# Mutating a nanobody against a Saccharibacillus MmcQ/YjbR protein

The starting design was a nanobody that sat with all three CDRs against an MmcQ/YjbR family DNA-binding protein from Saccharibacillus. All structures and outcomes here came from a structure prediction model, and none was tested experimentally.

Target: MTDEWIRETCLELPGTEAFLKEEWGSLLYRIGGKYFAMRGTDNEGRQILTLKCDPRLAEEYRERYAQIVPGYYSNKSHWNSVLLEQGGLEPEFLRGMIRHSYELVRGGLTKKLRDELPPLPETS

Starting nanobody: QVQLQESGGGLVQPGGSLRLSCAASGDISENLGMGWYRQSPGKQRELVATITFFGGANHVYSVKGRFTISRENAKNAWYLQMNSLKPEDTGVYYCHAEDFDGDQSWGQGTQVTVSS

Predicted starting complex, target first:
Amino acid sequence: MTDEWIRETCLELPGTEAFLKEEWGSLLYRIGGKYFAMRGTDNEGRQILTLKCDPRLAEEYRERYAQIVPGYYSNKSHWNSVLLEQGGLEPEFLRGMIRHSYELVRGGLTKKLRDELPPLPETS
Amino acid sequence: QVQLQESGGGLVQPGGSLRLSCAASGDISENLGMGWYRQSPGKQRELVATITFFGGANHVYSVKGRFTISRENAKNAWYLQMNSLKPEDTGVYYCHAEDFDGDQSWGQGTQVTVSS
Repeated sequence: MTDEWIRETCLELPGTEAFLKEEWGSLLYRIGGKYFAMRGTDNEGRQILTLKCDPRLAEEYRERYAQIVPGYYSNKSHWNSVLLEQGGLEPEFLRGMIRHSYELVRGGLTKKLRDELPPLPETS
Repeated sequence: QVQLQESGGGLVQPGGSLRLSCAASGDISENLGMGWYRQSPGKQRELVATITFFGGANHVYSVKGRFTISRENAKNAWYLQMNSLKPEDTGVYYCHAEDFDGDQSWGQGTQVTVSS
């Protein structure tokens, strides 16, 4: 997966804004002012995409996929990092992870903010 | 958001060292970014260094090689090790945090004075 593919996949989700955080060297994707995907590097220089994930599912993914590691400081395994350089992760699987993160963050917005967003498309 | 409190400031001679600490009242694993800013007399508050929850650290050019940001999750704290201090480093140093909601928190500031 390329950075262009990641950007396009994130921006397909309703109400998504891409935000360059130069202070951190990171490209962040957010809805309602809250981040759901973070593209950057870790403390070892690895290229990562960090996504929110249901805690149980997050642990299952880490056990099943070598490319999926704990997000640093992710309290309680709620955020996983995808190691982008290893390959072998199906694009549609990563799209599903991105949508899952988006849905978790969208669901945590206030009702007022959610009502201002376009509806989620039925196609995942 | 969490309450932040700086410590470790003071008066030091040029070439000296100080270590600033920022203690957080909450769990810093919920912070997306943590940082240090400073405000010199007559100037606006400026970025000094940041560290993300991924562990990536960034330092502005004027402090690279002299200052190091670090964090300690077990103590809910992050630090700024300041070496080879210069008079132009004088100012009030503020710790700063941003959580995953985009909410920001600031400390009250600690004075650093570099003077002979």

Residues are numbered sequentially along each chain, not by an antibody scheme. The nanobody gathered L32, T50, T52 and E98 around the target's helical W24, with E98 also forming a salt bridge to target K21. In CDR2, F53 lay against target G71 and Y72, and F54 against target I48 and T50. In CDR3, F100 rested on target M38 and W79, and D101 on target K34.

Each mutant was made from the best design so far and compared with it, and its mutations were kept only if it did better.

## S29→L/L32→E/F100→Y

Binder S29 had no steady contact, while L32 packed against target W24, Y35 and M38, and F100 against M38 and W79. This mutant was predicted to weaken binding greatly, and it could not be placed with confidence. Burying a glutamate among aromatic rings and a methionine was a plausible cost, though the three mutations were not separated.

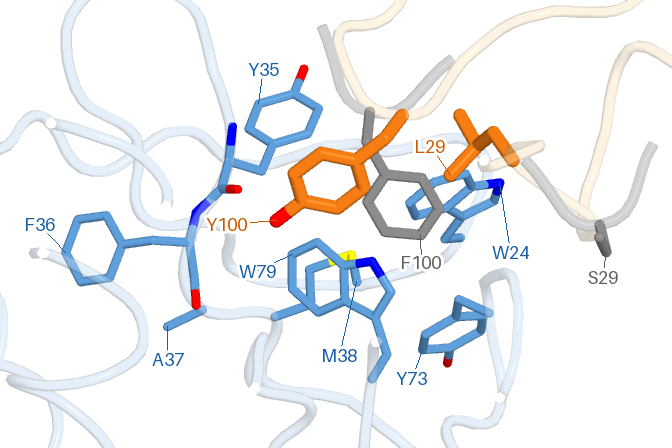
F100→Y and S29→L near target W24, Y35, M38 and W79, with old side chains in gray, new ones in orange and target residues in blue. Dashes in these pictures mark polar contacts in a single prediction; a bond that most other predictions lack is treated as absent in the text.

## L32→I/G33→V/F54→G

Binder L32 sat on the target's W24 patch, G33 grazed W24, and F54 met target I48 and T50 while bonding backbone to backbone with N43. Predicted binding weakened. No reliable pose emerged, but two adjacent β-branched residues may have crowded CDR1.

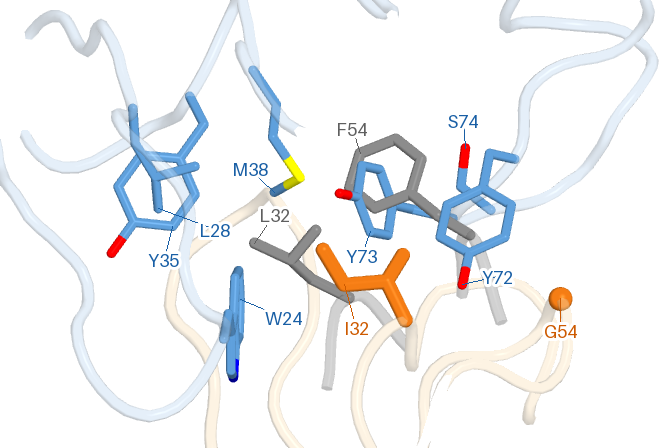
F54→G and L32→I with target W24, Y35, M38 and Y72.

## N31→F/L32→A/F53→S

Binder N31 had no regular partner, L32 touched target W24, Y35 and M38, and F53 covered G71 and Y72. The combination was predicted to strengthen binding greatly and became the best design so far. F31 only brushed target Y72, A32 kept W24, and S53 kept Y72. Binder T50 gained packing on target E23, although the hydrogen bonds from F54 to N43 and from N58 to E23 disappeared. Smaller side chains may have let the loops settle more comfortably.

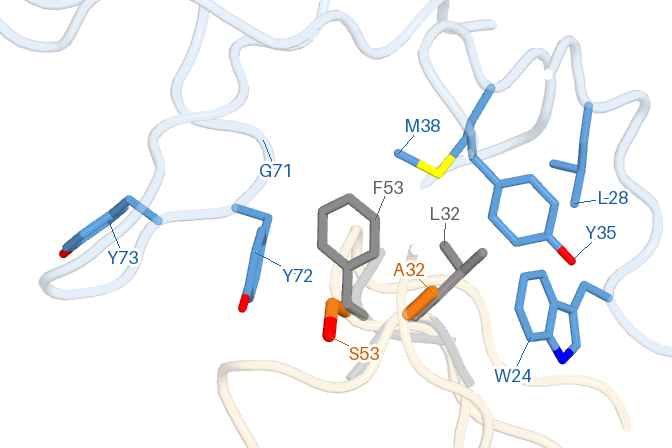
F53→S and L32→A with target W24, Y35, G71 and Y72.

## G33→R/N58→F/F100→T

Binder G33 lay just beside target W24, whose backbone bonded to binder N58. F100 contacted target M38, Y72 and W79 and shared a backbone hydrogen bond with Y35. Binding was predicted to weaken sharply, with no dependable pose. Crowding at 33, a lost polar group at 58 and a missing ring at 100 could each have contributed.

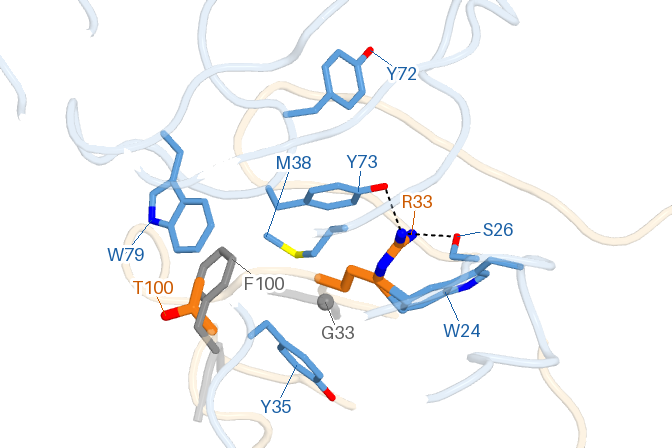
F100→T and G33→R with target W24, Y35, M38 and W79.

## G102→L

G102, in CDR3, made only glancing contact with target G33 and Y35. Leucine here was predicted to weaken binding severely. It reached target W24, and binder G55 gained a bond to N43, but E98 and F100 both lost their hydrogen bonds to target Y35, and F100 exchanged packing on M38 for Y35. The added bulk probably shifted CDR3.

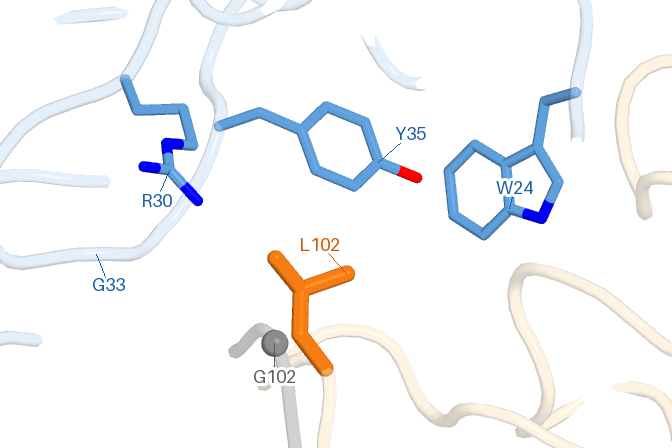
G102→L with target W24, R30, G33 and Y35.

## G56→H

G56, in CDR2, skimmed the target loop of T41, D42 and N43. The mutation weakened predicted binding. Histidine packed against T41 and binder F54 regained its bond to N43, while N58 switched from the backbone of target W24 to that of E23. These contacts did not clearly explain the loss.

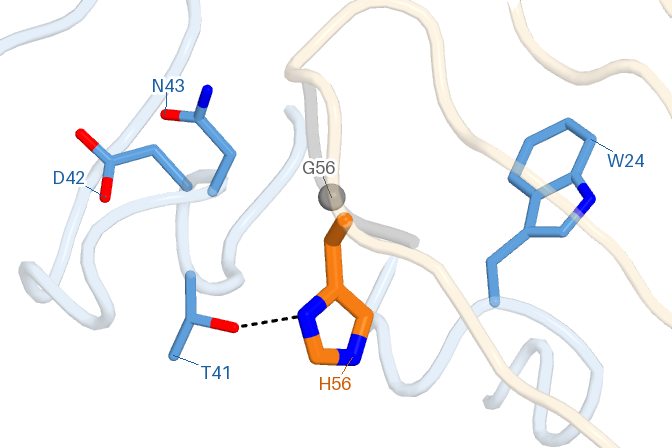
G56→H with target T41, D42 and N43.

## T52→Y

T52, in CDR2, rested against target W24. Tyrosine was predicted to weaken binding substantially. It still touched W24, and binder F54 reached W79, but binder T50 lost its packing on target E23 and W24, and N58 its bond to W24. The ring apparently pushed its neighbors off the helix.

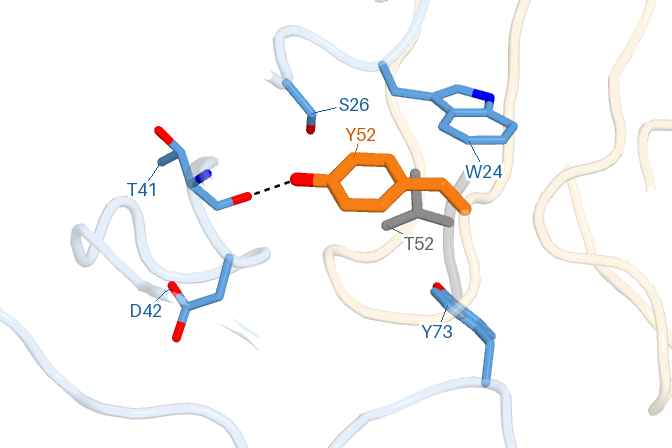
T52→Y with target W24, S26, T41 and D42.

## G33→F

Binder G33, in CDR1, scarcely touched target W24. With phenylalanine there, predicted binding weakened drastically and no trustworthy pose remained. The glycine's light contact probably marked a tight space, with no room for a ring.

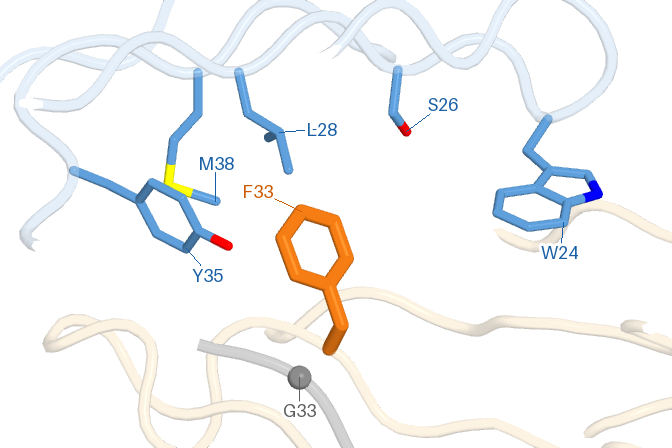
G33→F with target W24, Y35 and M38.

## G33→S/F54→D/G102→M

Binder G33 bordered target W24, F54 leaned on M38 and I48, and G102 brushed target G33 and Y35. Together the mutations were predicted to weaken binding greatly, leaving the pose uncertain. Two glycines had gained side chains and a charge had replaced a hydrophobic contact, so several causes were possible.

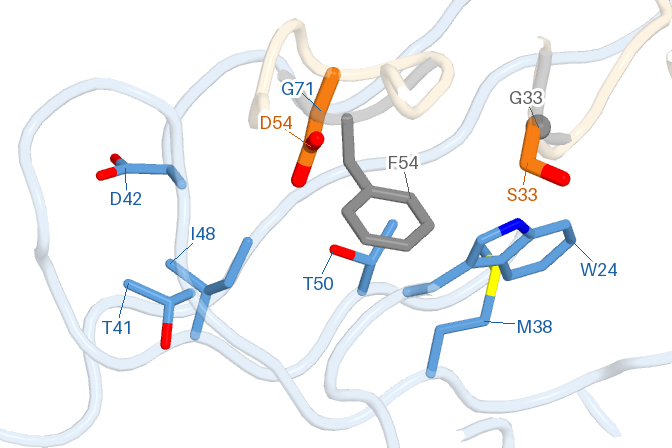
F54→D and G33→S laid onto the earlier design's pose, with target W24, M38 and I48.

## G33→S

Here only binder G33, at the edge of target W24, was changed. Serine alone was predicted to weaken binding sharply. It packed against W24 and hydrogen-bonded to it, yet binder N58 lost its bond to W24 and F100 its backbone bond to Y35. Even a small side chain seemed to disturb the other two loops, at a cost its own contacts did not repay.

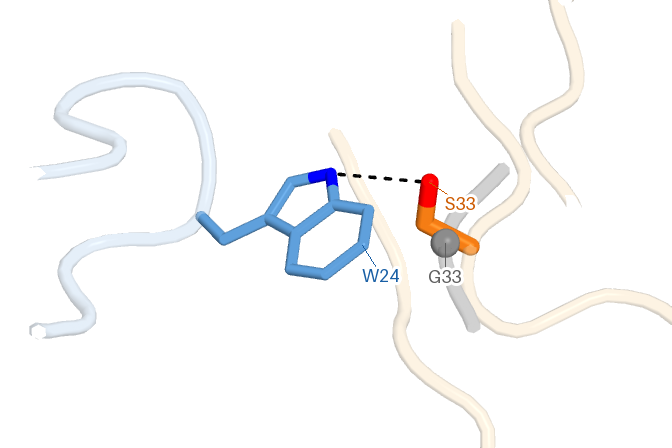
G33→S with target W24.

## F100→L

Binder F100 spanned target M38, Y72 and W79, its backbone bonded to Y35. Modelled binding weakened with leucine, which kept only the W79 contact. Hydrophobicity alone was apparently insufficient, and the broad, flat ring was probably needed to bridge these residues.

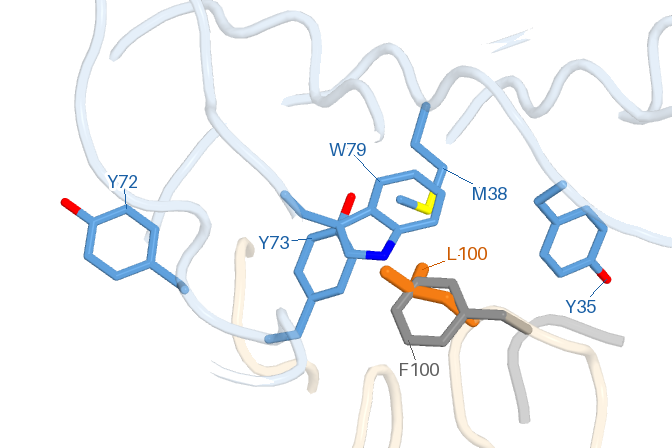
F100→L with target Y35, M38, Y72 and W79.

## S53→F

Binder S53 lay against target Y72, and this mutation restored the starting residue. The reversal was predicted to weaken binding. Phenylalanine touched both G71 and Y72, but binder F100 lost its backbone bond to target Y35. Serine was thus favored in its own right in this background, perhaps because bulk here altered how the whole nanobody sat.

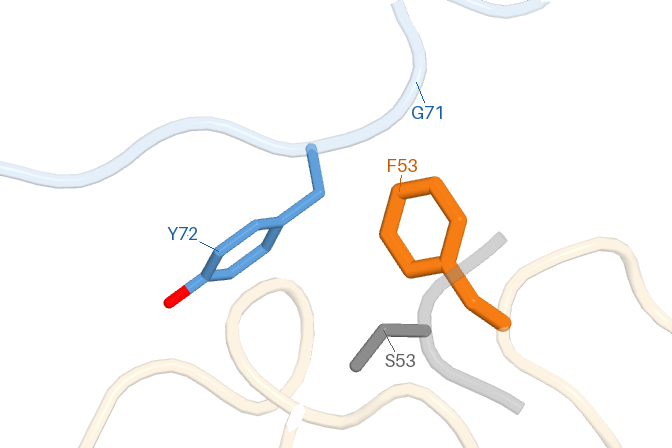
S53→F with target G71 and Y72.

## T50→N/S53→T/D101→E

Binder T50 bonded to the backbone of target E23 and packed against E23 and W24, S53 touched Y72, and D101 formed a salt bridge with K34. The prediction was for weaker binding. N50 held E23 but lost W24, T53 stayed on Y72, and E101 still touched K34 but moved its salt bridge to target K52. Binder N58 also lost its bond to W24. A looser hold on that tryptophan may have outweighed the contacts gained by binder E30 and F54.

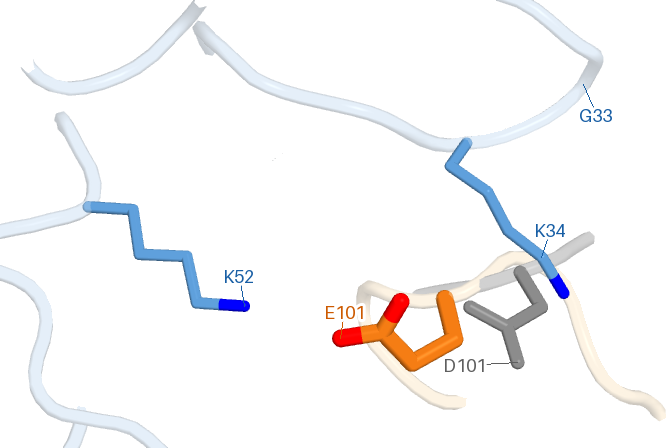
D101→E with target G33, K34 and K52.

## F54→G

F54, in CDR2, packed against target M38 and I48. Removing its side chain was predicted to strengthen binding, and this mutant became the best design so far. G54 lightly touched target T41 through N43, I48, G71 and S81, while binder G55 gained a backbone hydrogen bond with N43. Glycine probably let the loop approach the target's main chain. The same mutation had appeared earlier with L32→I/G33→V, where its companions or the different background presumably masked any benefit.

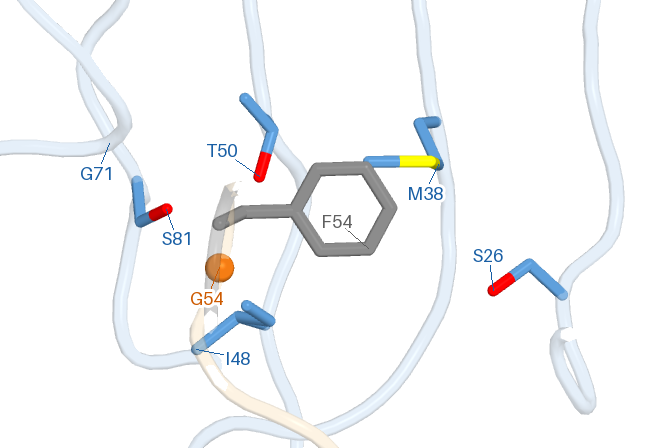
F54→G with target M38, I48, G71 and S81.

## S29→T/G33→Y/D99→I

Binder S29 by now lay on target Y72 and bonded to the backbone of Y73, while G33 grazed W24 and D99 grazed Y35. A large weakening of binding was predicted, without a confident placement. Tyrosine at 33 was the likeliest cause, given the single mutants there.

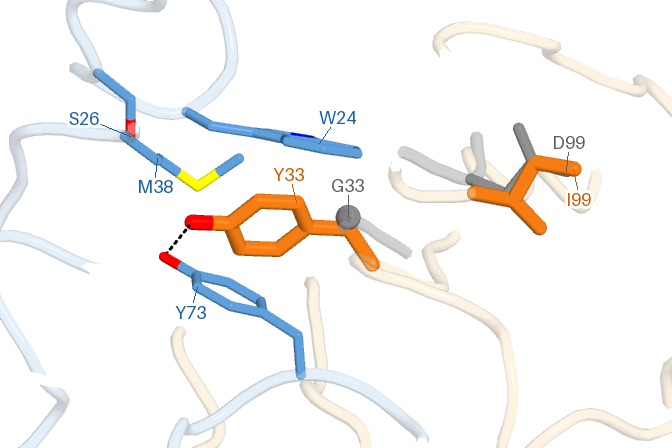
G33→Y and D99→I with target W24, M38 and Y73.

## S53→A/G55→A/N58→H

In CDR2, S53 touched target Y72, G55 bonded to the backbone of N43, and N58 to that of W24. This set was predicted to weaken binding. Both alanines preserved their predecessors' contacts, whereas H58 merely brushed target E23. That pointed to the lost bond at 58, without isolating it.

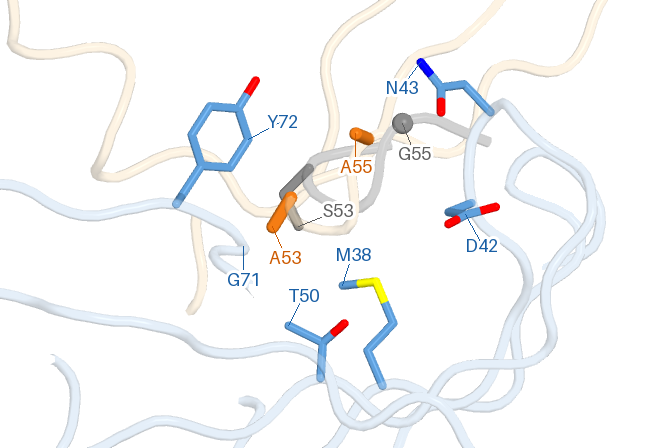
G55→A and S53→A with target N43, G71 and Y72.

## E30→M/G33→I/T50→V

Binder E30 rested on target S74, G33 flanked W24, and T50 packed against E23 and W24 while bonding to the E23 backbone. Predicted binding became far weaker, and the pose was unresolved. Isoleucine probably crowded position 33, and valine lacked the hydroxyl that threonine could offer to E23.

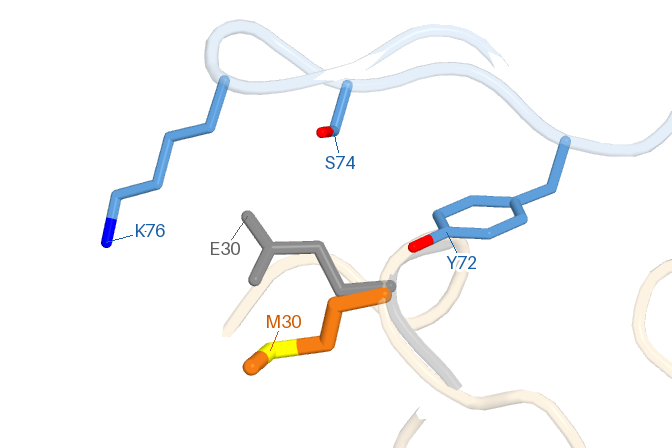
E30→M laid onto the earlier design's pose, with target Y72, S74 and K76.

## N58→D

Binder N58 hydrogen-bonded to the backbone of target W24. Aspartate was predicted to weaken binding. It lost that bond and barely reached target E23, while target Y72 exchanged contact with binder F100 for N73. Unlike an amide, a carboxylate cannot donate a hydrogen bond, and its charge may also have been unwelcome beside E23.

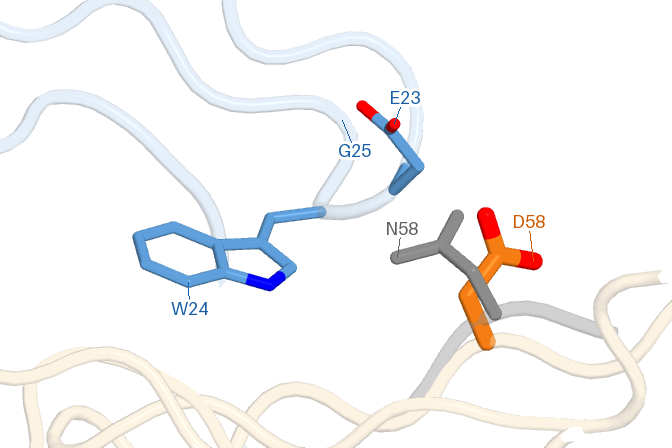
N58→D with target E23, W24 and G25.

## E30→D/M34→H/D103→K

Binder E30 touched target S74, while M34 and D103 had no steady contact with the target. These mutations were predicted to strengthen binding, and all three were kept. D30 packed against target Y72 and hydrogen-bonded to S77 and W79. Binder F31 settled onto Y72, T52 reached M38, and N73 bonded to the backbone of target Y73, although E98 lost packing on Y35 and F100 on Y72. The shorter acid may have fitted better, but H34 and K103, still without steady contacts, could have helped indirectly.

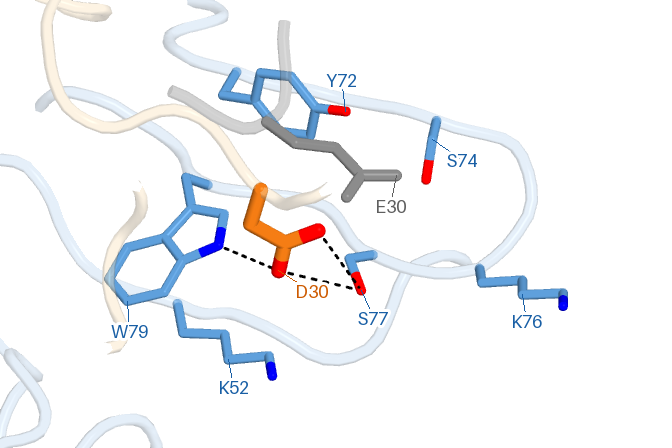
E30→D with target Y72, S74, S77 and W79.

## The final design and what the target favored

The best design overall carried E30→D/N31→F/L32→A/M34→H/F53→S/F54→G/D103→K. Its interface was modelled with confidence, and it was predicted to bind far more strongly than the start.

Final nanobody: QVQLQESGGGLVQPGGSLRLSCAASGDISDFAGHGWYRQSPGKQRELVATITSGGGANHVYSVKGRFTISRENAKNAWYLQMNSLKPEDTGVYYCHAEDFDGKQSWGQGTQVTVSS

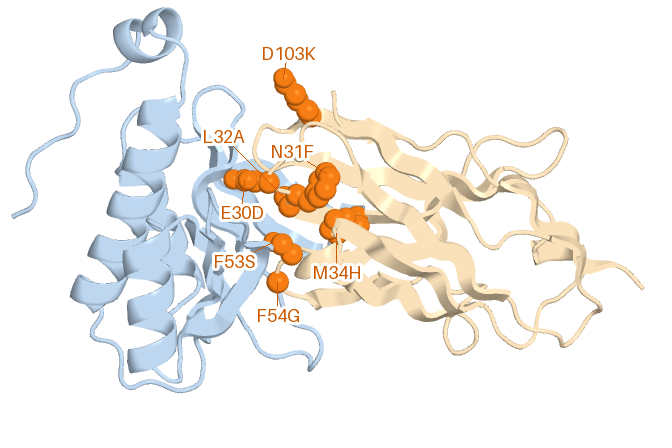
The final complex, with the target pale blue, the binder pale orange and side chains that differ from the start as orange spheres.

The predictions favored surrounding target W24 with compact binder residues, A32, T50 and T52, plus E98, which also held target K21 and Y35. They preferred asparagine at binder position 58 for the W24 backbone, and phenylalanine at 100 across target Y35, M38 and W79, with D101 paired to K34. Around target Y72, the best arrangement had a short acid at 30, an aromatic ring at 31 and serine at 53. Glycines at 54 to 56 accompanied backbone hydrogen bonds to target T41 and N43.

The predictions argued against bulk at binder positions 52, 53, 54, 56 and 102, an acid at 58, and above all a side chain at 33, where every mutant tried fared worse. Added contacts often came at the expense of hydrogen bonds to the backbones of target W24 and Y35, and the favored designs were those that kept both.